Side-chain swaps in an antibody Fv against TatB

The surface covered by this antibody Fv consisted of an acidic loop, the partly hydrophobic helix that follows it, and a neighbouring histidine-bearing loop. It belonged to the preprotein translocase subunit TatB from a Nitrososphaerota archaeon. All structures and outcomes described here were computed, and none was measured.

Target sequence: MSKEIEISNEEITELETNSSSIDMEGEVCPYPQIIAREELKKIEPGGIVIIKTDHVMATKAVPQSVIEEISKYGIWKSGAGQYKIVLWKKSK

Starting Fv: VH: EVQLVQSGAEVKKPGASVKVSCKASGYNITYSSMHWVRQAPGQGLEWIGYIFPLIGDTTYRRKFQGRVTMTADTSTSTVYMELSSLRSEDTAVYYCARLRSRGSPGHYWGQGTLVTVSS VL: DVQVTQSPSSLSASVGDRVTITCRSSQSALDSDGYNLLSWYLHKPGKAPQLLIYEASNRASGVPDRFSGSGSGTDFTLTISSLQPEDFATYYCQQVSDSIFTFGQGTKVEIK

Modelled complex:
Amino acid sequence: MSKEIEISNEEITELETNSSSIDMEGEVCPYPQIIAREELKKIEPGGIVIIKTDHVMATKAVPQSVIEEISKYGIWKSGAGQYKIVLWKKSK
Amino acid sequence: EVQLVQSGAEVKKPGASVKVSCKASGYNITYSSMHWVRQAPGQGLEWIGYIFPLIGDTTYRRKFQGRVTMTADTSTSTVYMELSSLRSEDTAVYYCARLRSRGSPGHYWGQGTLVTVSS
Amino acid sequence: DVQVTQSPSSLSASVGDRVTITCRSSQSALDSDGYNLLSWYLHKPGKAPQLLIYEASNRASGVPDRFSGSGSGTDFTLTISSLQPEDFATYYCQQVSDSIFTFGQGTKVEIK
């Protein structure tokens, strides 16, 4: 079963009201994955990490690098080659 | 507005070390690599390496391995580059820069720091 | 280490001339998404380098359309279609591969 969901413009706006995006546009591998892992450690169970990237392969690599730490993830896409990866930390 | 402001010019003797600072404002350095680039007189731009401040991870060009150390203090929004065992050929203007591997927005450069190594 | 070689190392030209600078890398600049991680910079004495072109062919914001970039993989070209007095500078290509950033040796453009 895929944990991936698509995130609408309205949904990402609501999600960012309660959490800020970490800007990883243009950063070299593997820092988006490292950021995801480190930020997930800092937040409470059930919390959200949002990562902004311009690298489409990161939308697959980042969630997979932390798949055991998250319950699901969502991808928001702009029409201009920007992506936001939303990671929901597992509840324990 | 993003600014990268570097420490002032330095004069050093061969064999000494120099530590150049780069203070950022207008963004959070924690989540972004900071690069150092130098230009010796009459020479081209030369990339030295970067630090990723969140975890202190560094990548250096091979010729600088063992002589360069980059550090970051996220509480003061400042990155440092230290170059040891200085030689006359290390005389250069040293720049800190936020460089991106892809995309245009978010490229910023410091004003440069002249380091002169002379006996 | 990746080698990035520009040609020519210097040139003299008149205002209005078409100027072409080449950049050749020992390693492909294509990333895993198929983007060329090749940028062009303008650098004048006493100033920080200025980004002109990113991803081989995209002009940075505020860069006049007389500047254009082309190429892919290992071979790239910067063209100035009609040289202006403010274009006297040293131009650098810069390539990223395996998280290593490499500048070419530079091309100095001088007015006749």
């Amino acid at each position: 079963m895929s944990k991936e969901i698509e995130i609408s413009n309205e949904e990402i706006t609501e999600l960012e009201t309660n959490s800020s995006s970490i800007d990883m546009e243009g950063e070299v591998c593997p820092y988006p994955q490292i950021i995801a892992r480190e930020e997930l450690k800092k937040i409470e169970p059930g919390g959200i990490v949002i990562i902004k990237t311009d690298h489409v392969m990161a939308t697959k690599a980042v969630p997979q690098s932390v798949i055991e730490e998250i319950s699901k993830y969502g991808i928001w896409k702009s029409g201009a080659g920007q992506y936001k990866i939303v990671l929901w930390k597992k509840s324990k | 507005e993003v600014q990268l402001v570097q420490s002032g010019a330095e004069v050093k003797k061969p064999g000494a070390s120099v530590k150049v600072s780069c203070k950022a404002s207008g963004y959070n350095i924690t989540y972004s690599s900071m690069h150092w680039v130098r230009q010796a007189p009459g020479q081209g731009l030369e990339w030295i390496g970067y630090i990723f401040p969140l975890i202190g991870d560094t990548t250096y060009r091979r010729k600088f391995q063992g002589r360069v150390t980059m550090t970051a203090d996220t509480s003061t929004s400042t990155v440092y580059m230290e170059l040891s065992s200085l030689r006359s050929e290390d005389t250069a203007v040293y720049y800190c820069a936020r460089l991106r591997s892809r995309g245009s927005p978010g490229h910023y450069w410091g004003q440069g720091t002249l380091v002169t190594v002379s006996s | 280490d990746v080698q990035v070689t520009q040609s020519p190392s210097s040139l003299s030209a008149s205002v209005g001339d078409r100027v072409t600078i080449t950049c050749r890398s020992s390693q492909s600049a294509l990333d895993s998404d198929g983007y060329n991680l090749l940028s062009w910079y303008l650098h004048k004495p006493g100033k920080a380098p200025q980004l002109l072109i990113y991803e081989a062919s995209n002009r940075a914001s505020g860069v006049p359309d007389r500047f254009s970039g082309s190429g892919s993989g290992t071979d790239f070209t910067l063209t100035i279609s009609s040289l202006q007095p403010e274009d006297f500078a040293t131009y650098y290509c810069q390539q990223v591969s395996d998280s290593i950033f490499t500048f070419g040796q530079g091309t100095k453009v001088e007015i006749k």

Binder residues carry H: for the heavy chain or L: for the light chain, and target residues have no prefix. Numbering is sequential along each chain and follows no antibody scheme. Each design was built on the reference, meaning the best design up to that point.

The binder carrying H:Y50D was predicted to bind far more weakly than the starting reference. In CDR-H2, H:Y50 had rested against V28 and Y31 and hydrogen-bonded to Y31. With aspartate there, the Fv could not be placed reliably on the target. A short, charged side chain probably could not stand in for a ring against these largely nonpolar residues, and the swap was dropped.

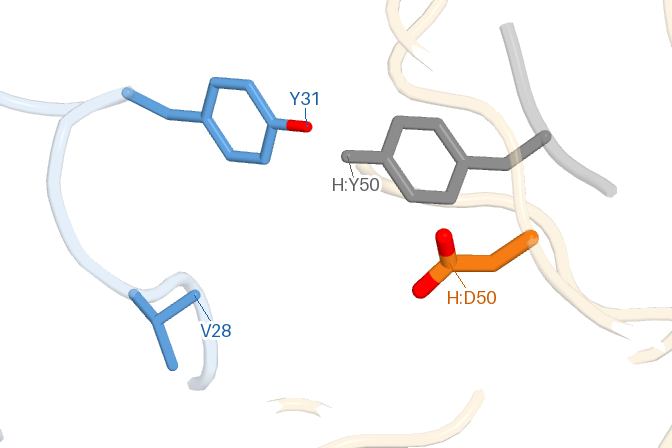
H:Y50D beside V28 and Y31, with the old side chain in gray, the new one in orange and target residues in blue. These views use one predicted model apiece and draw its polar contacts as dashes; only those that persist from model to model count as bonds in the text.

Under H:I55M, H:R98N and H:S101F, predicted affinity went down. The methionine in CDR-H2 touched I34 as the isoleucine had. In CDR-H3, H:F101 kept the backbone-to-backbone hydrogen bond with G26 and reached V28, but gave up serine's additional bond to G26. H:N98 lost the arginine's salt bridge to D23, and H:R100 let go of D23 and E25. Weaker pairing with the acidic loop may explain the result, although no swap was tested alone. None was kept.

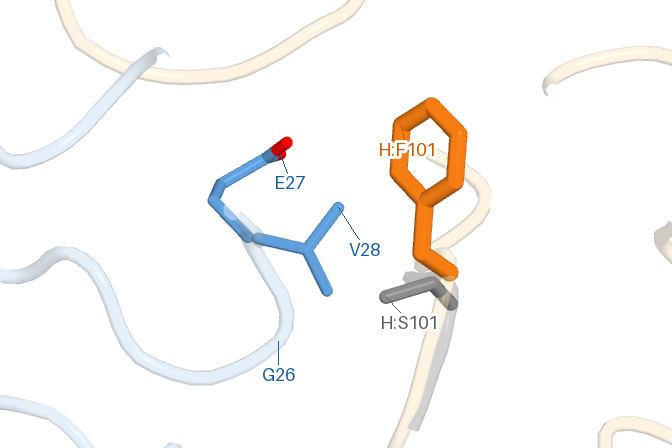
H:S101F with G26, E27 and V28.

H:Y50G and H:R102N, when placed in the reference, shifted modelled binding unfavorably. They removed the ring lying against V28 and Y31, along with a CDR-H3 arginine that had touched D54 and H55 and bonded to the D54 backbone. No trustworthy binding arrangement emerged, so the cost could not be divided between them. The starting Fv remained the reference.

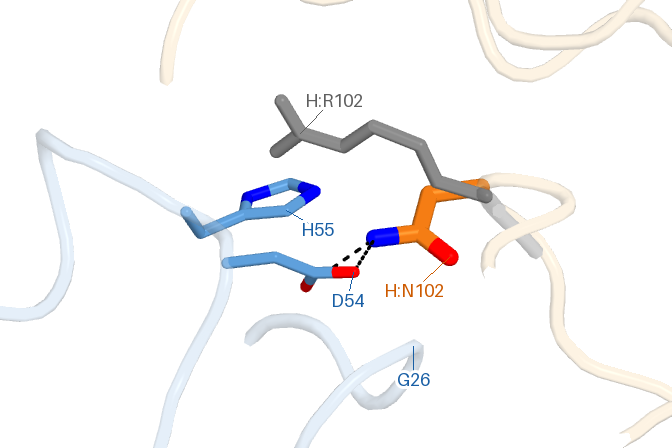
H:R102N with G26, D54 and H55.

The design with H:L54Y outperformed the reference in predicted binding. The CDR-H2 leucine had packed against I35 and E38 on the helix. Tyrosine preserved that packing and added hydrogen bonds to E39 and K42, while H:S32 lost its bond to E27. A ring tipped with a hydroxyl plausibly suited this spot, where the hydrophobic face of the helix met charged side chains. This design became the reference.

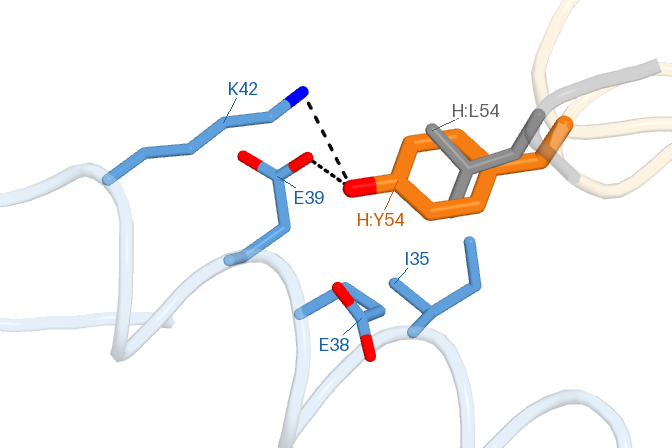
H:L54Y with I35, E38, E39 and K42.

With H:R102Y and L:D33N, computed affinity held steady. H:Y102 still touched D54 and H55, spread over G26, E27 and V28, and bonded to H55 and the E27 backbone. In CDR-L1, L:N33 exchanged aspartate's bonds to the V56 and M57 backbone for one to H55. The salt bridge from H:R100 to D23 also disappeared. Gains and losses apparently cancelled, and neither swap was carried forward.

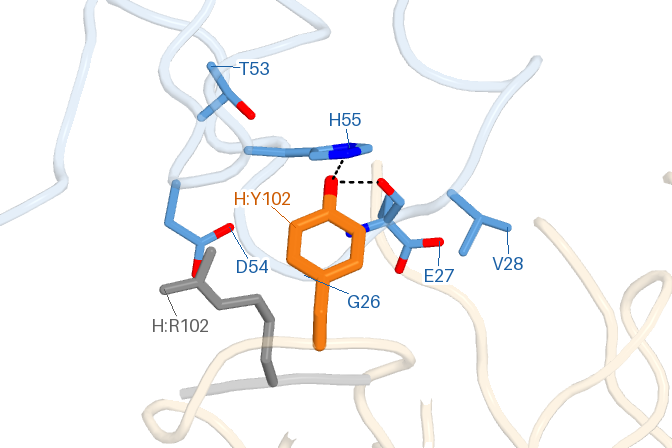
H:R102Y among G26, E27, V28, D54 and H55.

Introducing H:Y31F, H:F52Y and H:S101R left predicted binding about where it was. Without its hydroxyl, H:F31 in CDR-H1 kept I35 but lost I22 and the hydrogen bond to E39. H:Y52 added E27 to the contacts phenylalanine had made with M24, Y31 and I35. H:R101 retained the backbone pairing with G26 and reached V28 and H55. A looser hold on the helix may have offset the extra loop contacts, and the reference was unchanged.

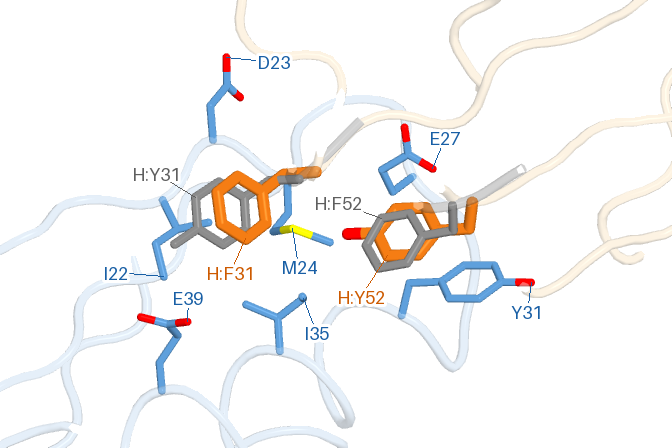
H:Y31F and H:F52Y with target residues I22, M24, E27, Y31, I35 and E39.

The Fv bearing H:S101H and H:P105R was predicted to bind better than the reference. Histidine kept serine's hydrogen bonding to G26 while adding packing against V28. Further along CDR-H3, where proline had made no lasting contact, H:R105 formed a salt bridge with E25. Both changes looked chemically suited to the acidic loop, but they arrived together and neither could take the credit alone. Both joined H:Y54 in the reference.

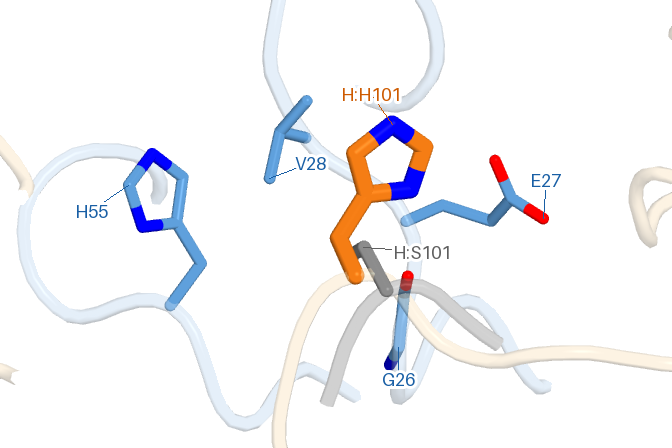
H:S101H with G26, E27, V28 and H55.

Under H:Y50V, H:F52E and H:R105K, expected affinity fell sharply, and the complex had no dependable geometry. In the reference, H:Y50 and H:F52 had both met Y31, with H:F52 also covering M24, E27 and I35, while H:R105 paired with E25. Lysine conserved the positive charge, so the likelier causes were the loss of the rings and the arrival of a carboxylate near E27. The design was set aside.

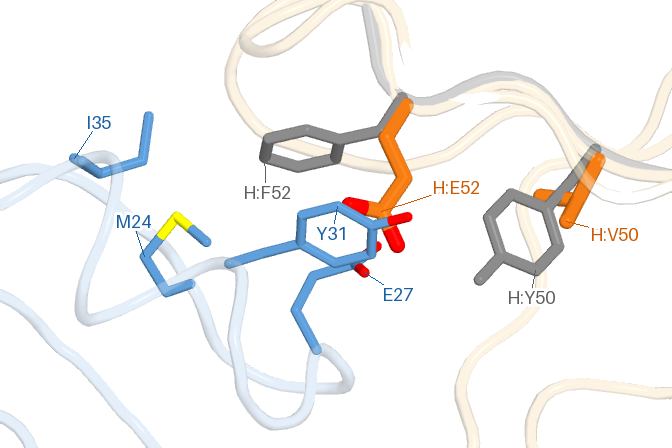
H:F52E and H:Y50V laid onto the earlier design's pose, with M24, E27, Y31 and I35.

L:S97D and L:I100L, added to the reference, left computed binding essentially unchanged. Neither CDR-L3 position engaged the target consistently before or after, which fitted the neutral result. The swaps were not retained.

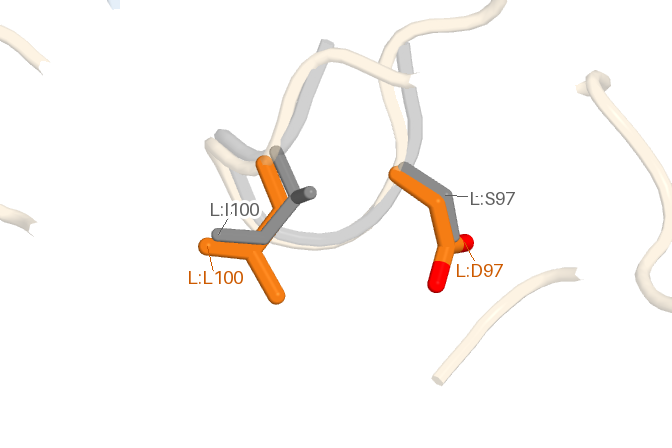
L:S97D and L:I100L, with no target residue close enough to draw.

The binder carrying L:I100L alone roughly matched the reference in predicted binding. Leucine, like isoleucine, made no stable contact, and the loss of packing between L:D33 and V56 had no evident cost. The position seemed indifferent to which isomer it held, and isoleucine stayed.

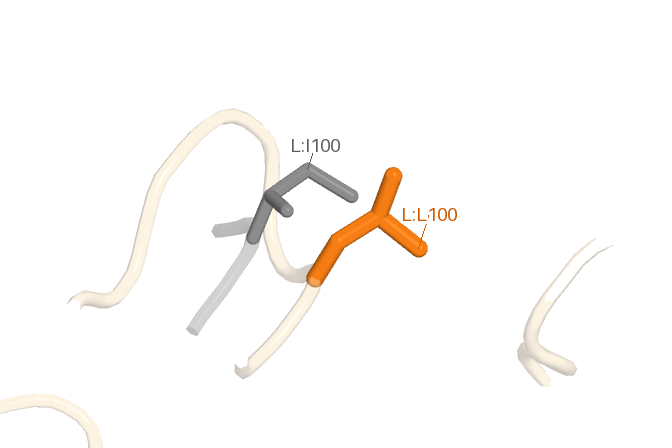
L:I100L, with no target residue near enough to appear.

With H:F52M, modelled affinity dropped. Phenylalanine had spanned M24 and E27 in the loop and Y31 and I35 on the helix, whereas methionine touched only Y31 and I34. The neighbours rearranged too: H:Y50 stopped packing against Y31 and H:D57 lost its hold on that residue, which instead bonded to the backbones of H:T30 and H:Y54. This single swap suggested that a rigid aromatic ring organized the site in a way a flexible hydrophobic chain could not. H:F52 was kept.

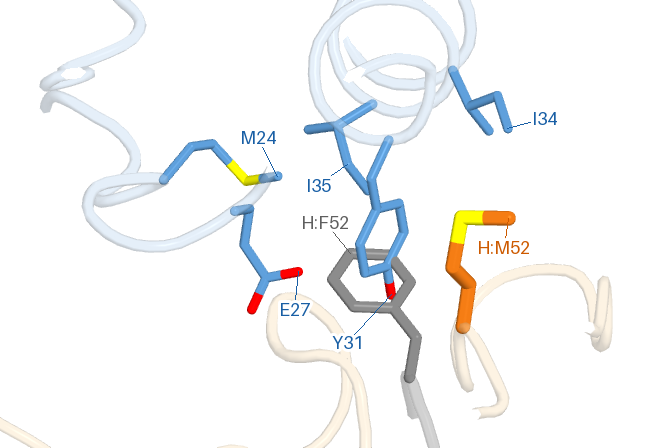
H:F52M with M24, E27, Y31, I34 and I35.

H:D57F, H:H101W and H:R105T together shifted predicted binding strongly for the worse. In CDR-H2, H:F57 still touched Y31 but could not reproduce aspartate's hydrogen bond to it. H:W101 lay over G26, E27 and V28 without the backbone pairing to G26, and H:T105 gave up the E25 salt bridge. Nonpolar bulk appeared to be a poor substitute for these polar interactions, though each swap's share was unknown. All were discarded.

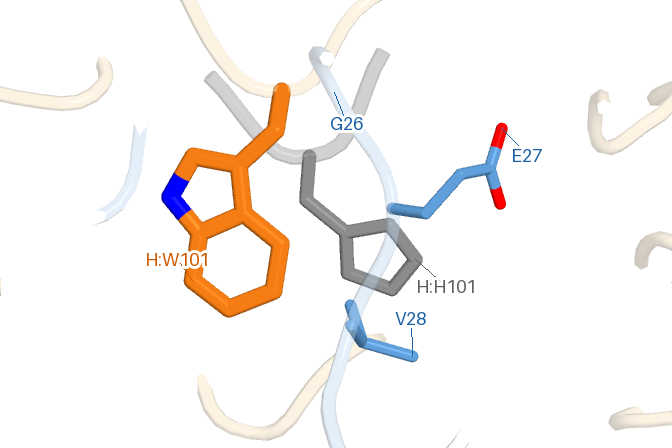
H:H101W with G26, E27 and V28.

The design with H:Y50E and L:S32D fell far short of the reference in computed binding. Glutamate held no contact where tyrosine had packed against Y31 and bonded to it. In CDR-L1, L:S32 had only grazed H55 and M57, and aspartate lost even that. Extra negative charge probably sat badly near an acidic surface, and the result agreed with every earlier design that removed the H:Y50 ring. The reference stood.

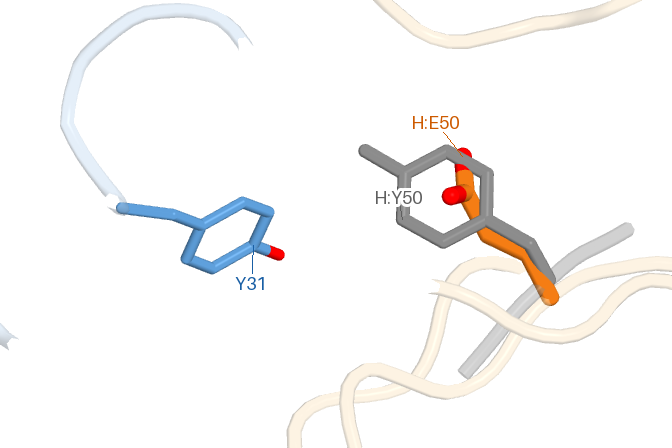
H:Y50E with target residue Y31.

Under H:I29F, L:A29V and L:S97D, predicted affinity went up. These positions, in CDR-H1, CDR-L1 and CDR-L3, made no persistent target contact in either form, so their own contacts did not explain the gain. Elsewhere, H:Y31 bonded to K42, H:Y54 bonded to E38 and H:R100 formed a salt bridge with E27, while L:D33 lost a bond to H55. The larger hydrophobic side chains may have adjusted how the loops sat, particularly as L:S97D had earlier been part of a neutral design. All three entered the reference.

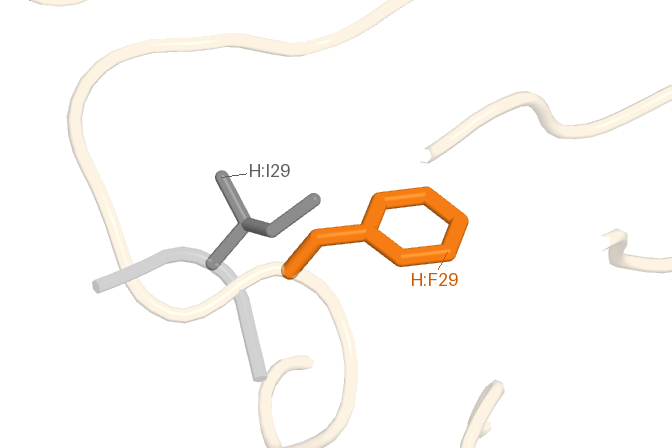
H:I29F, with no target residue within drawing range.

H:R105H, when placed in this reference, left modelled binding about the same, even though histidine lost the E25 salt bridge and made no regular contact in its place. The bridge therefore seemed dispensable here, as charge pairs exposed to water often are. That hinted, without proving it, that H:S101H had mattered more in the earlier paired gain. Arginine was retained.

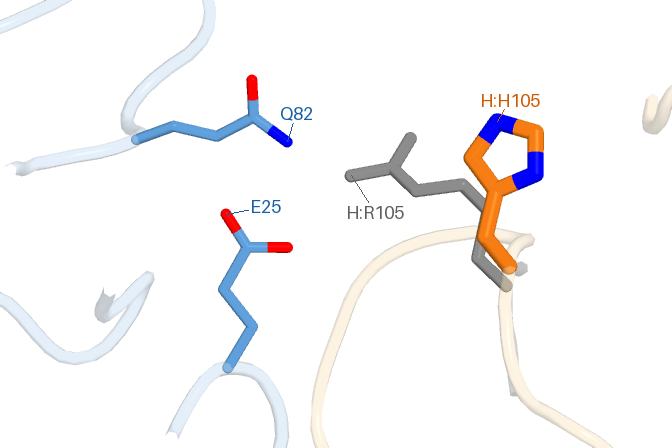
H:R105H with E25 and Q82.

The best design overall carried H:I29F, H:L54Y, H:S101H, H:P105R, L:A29V and L:S97D. It was predicted to bind far better than the starting Fv, and its interface was modelled with confidence.

Final Fv: VH: EVQLVQSGAEVKKPGASVKVSCKASGYNFTYSSMHWVRQAPGQGLEWIGYIFPYIGDTTYRRKFQGRVTMTADTSTSTVYMELSSLRSEDTAVYYCARLRHRGSRGHYWGQGTLVTVSS VL: DVQVTQSPSSLSASVGDRVTITCRSSQSVLDSDGYNLLSWYLHKPGKAPQLLIYEASNRASGVPDRFSGSGSGTDFTLTISSLQPEDFATYYCQQVDDSIFTFGQGTKVEIK

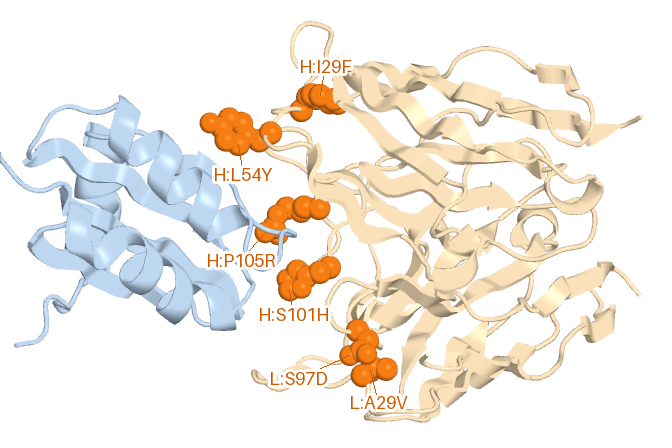
The whole final complex, with the target in pale blue, the binder in pale orange and side chains that differ from the start as orange spheres.

Taken together, the predictions favored aromatic side chains against the helix: tyrosine at H:50 to meet Y31, a ring at H:52 to span helix and loop, and tyrosine at H:54 to combine packing on I35 with hydrogen bonding to the charged rim. H:Y31, H:I55 and the hydrogen bond from H:D57 completed that patch. Along the acidic loop, the favored design held E27 with H:S33 and H:R100 and used histidine at H:101 to add packing while preserving the backbone bond to G26. Larger hydrophobic residues at H:29 and L:29 accompanied a gain without contacting the target, whereas H:102, H:105, L:33 and L:100 each changed in at least one design without a net cost. The predictions disfavored small or acidic replacements for H:Y50, loss of the ring at H:52, and combinations that gave up polar bonds to Y31 or the acidic loop in exchange for nonpolar bulk.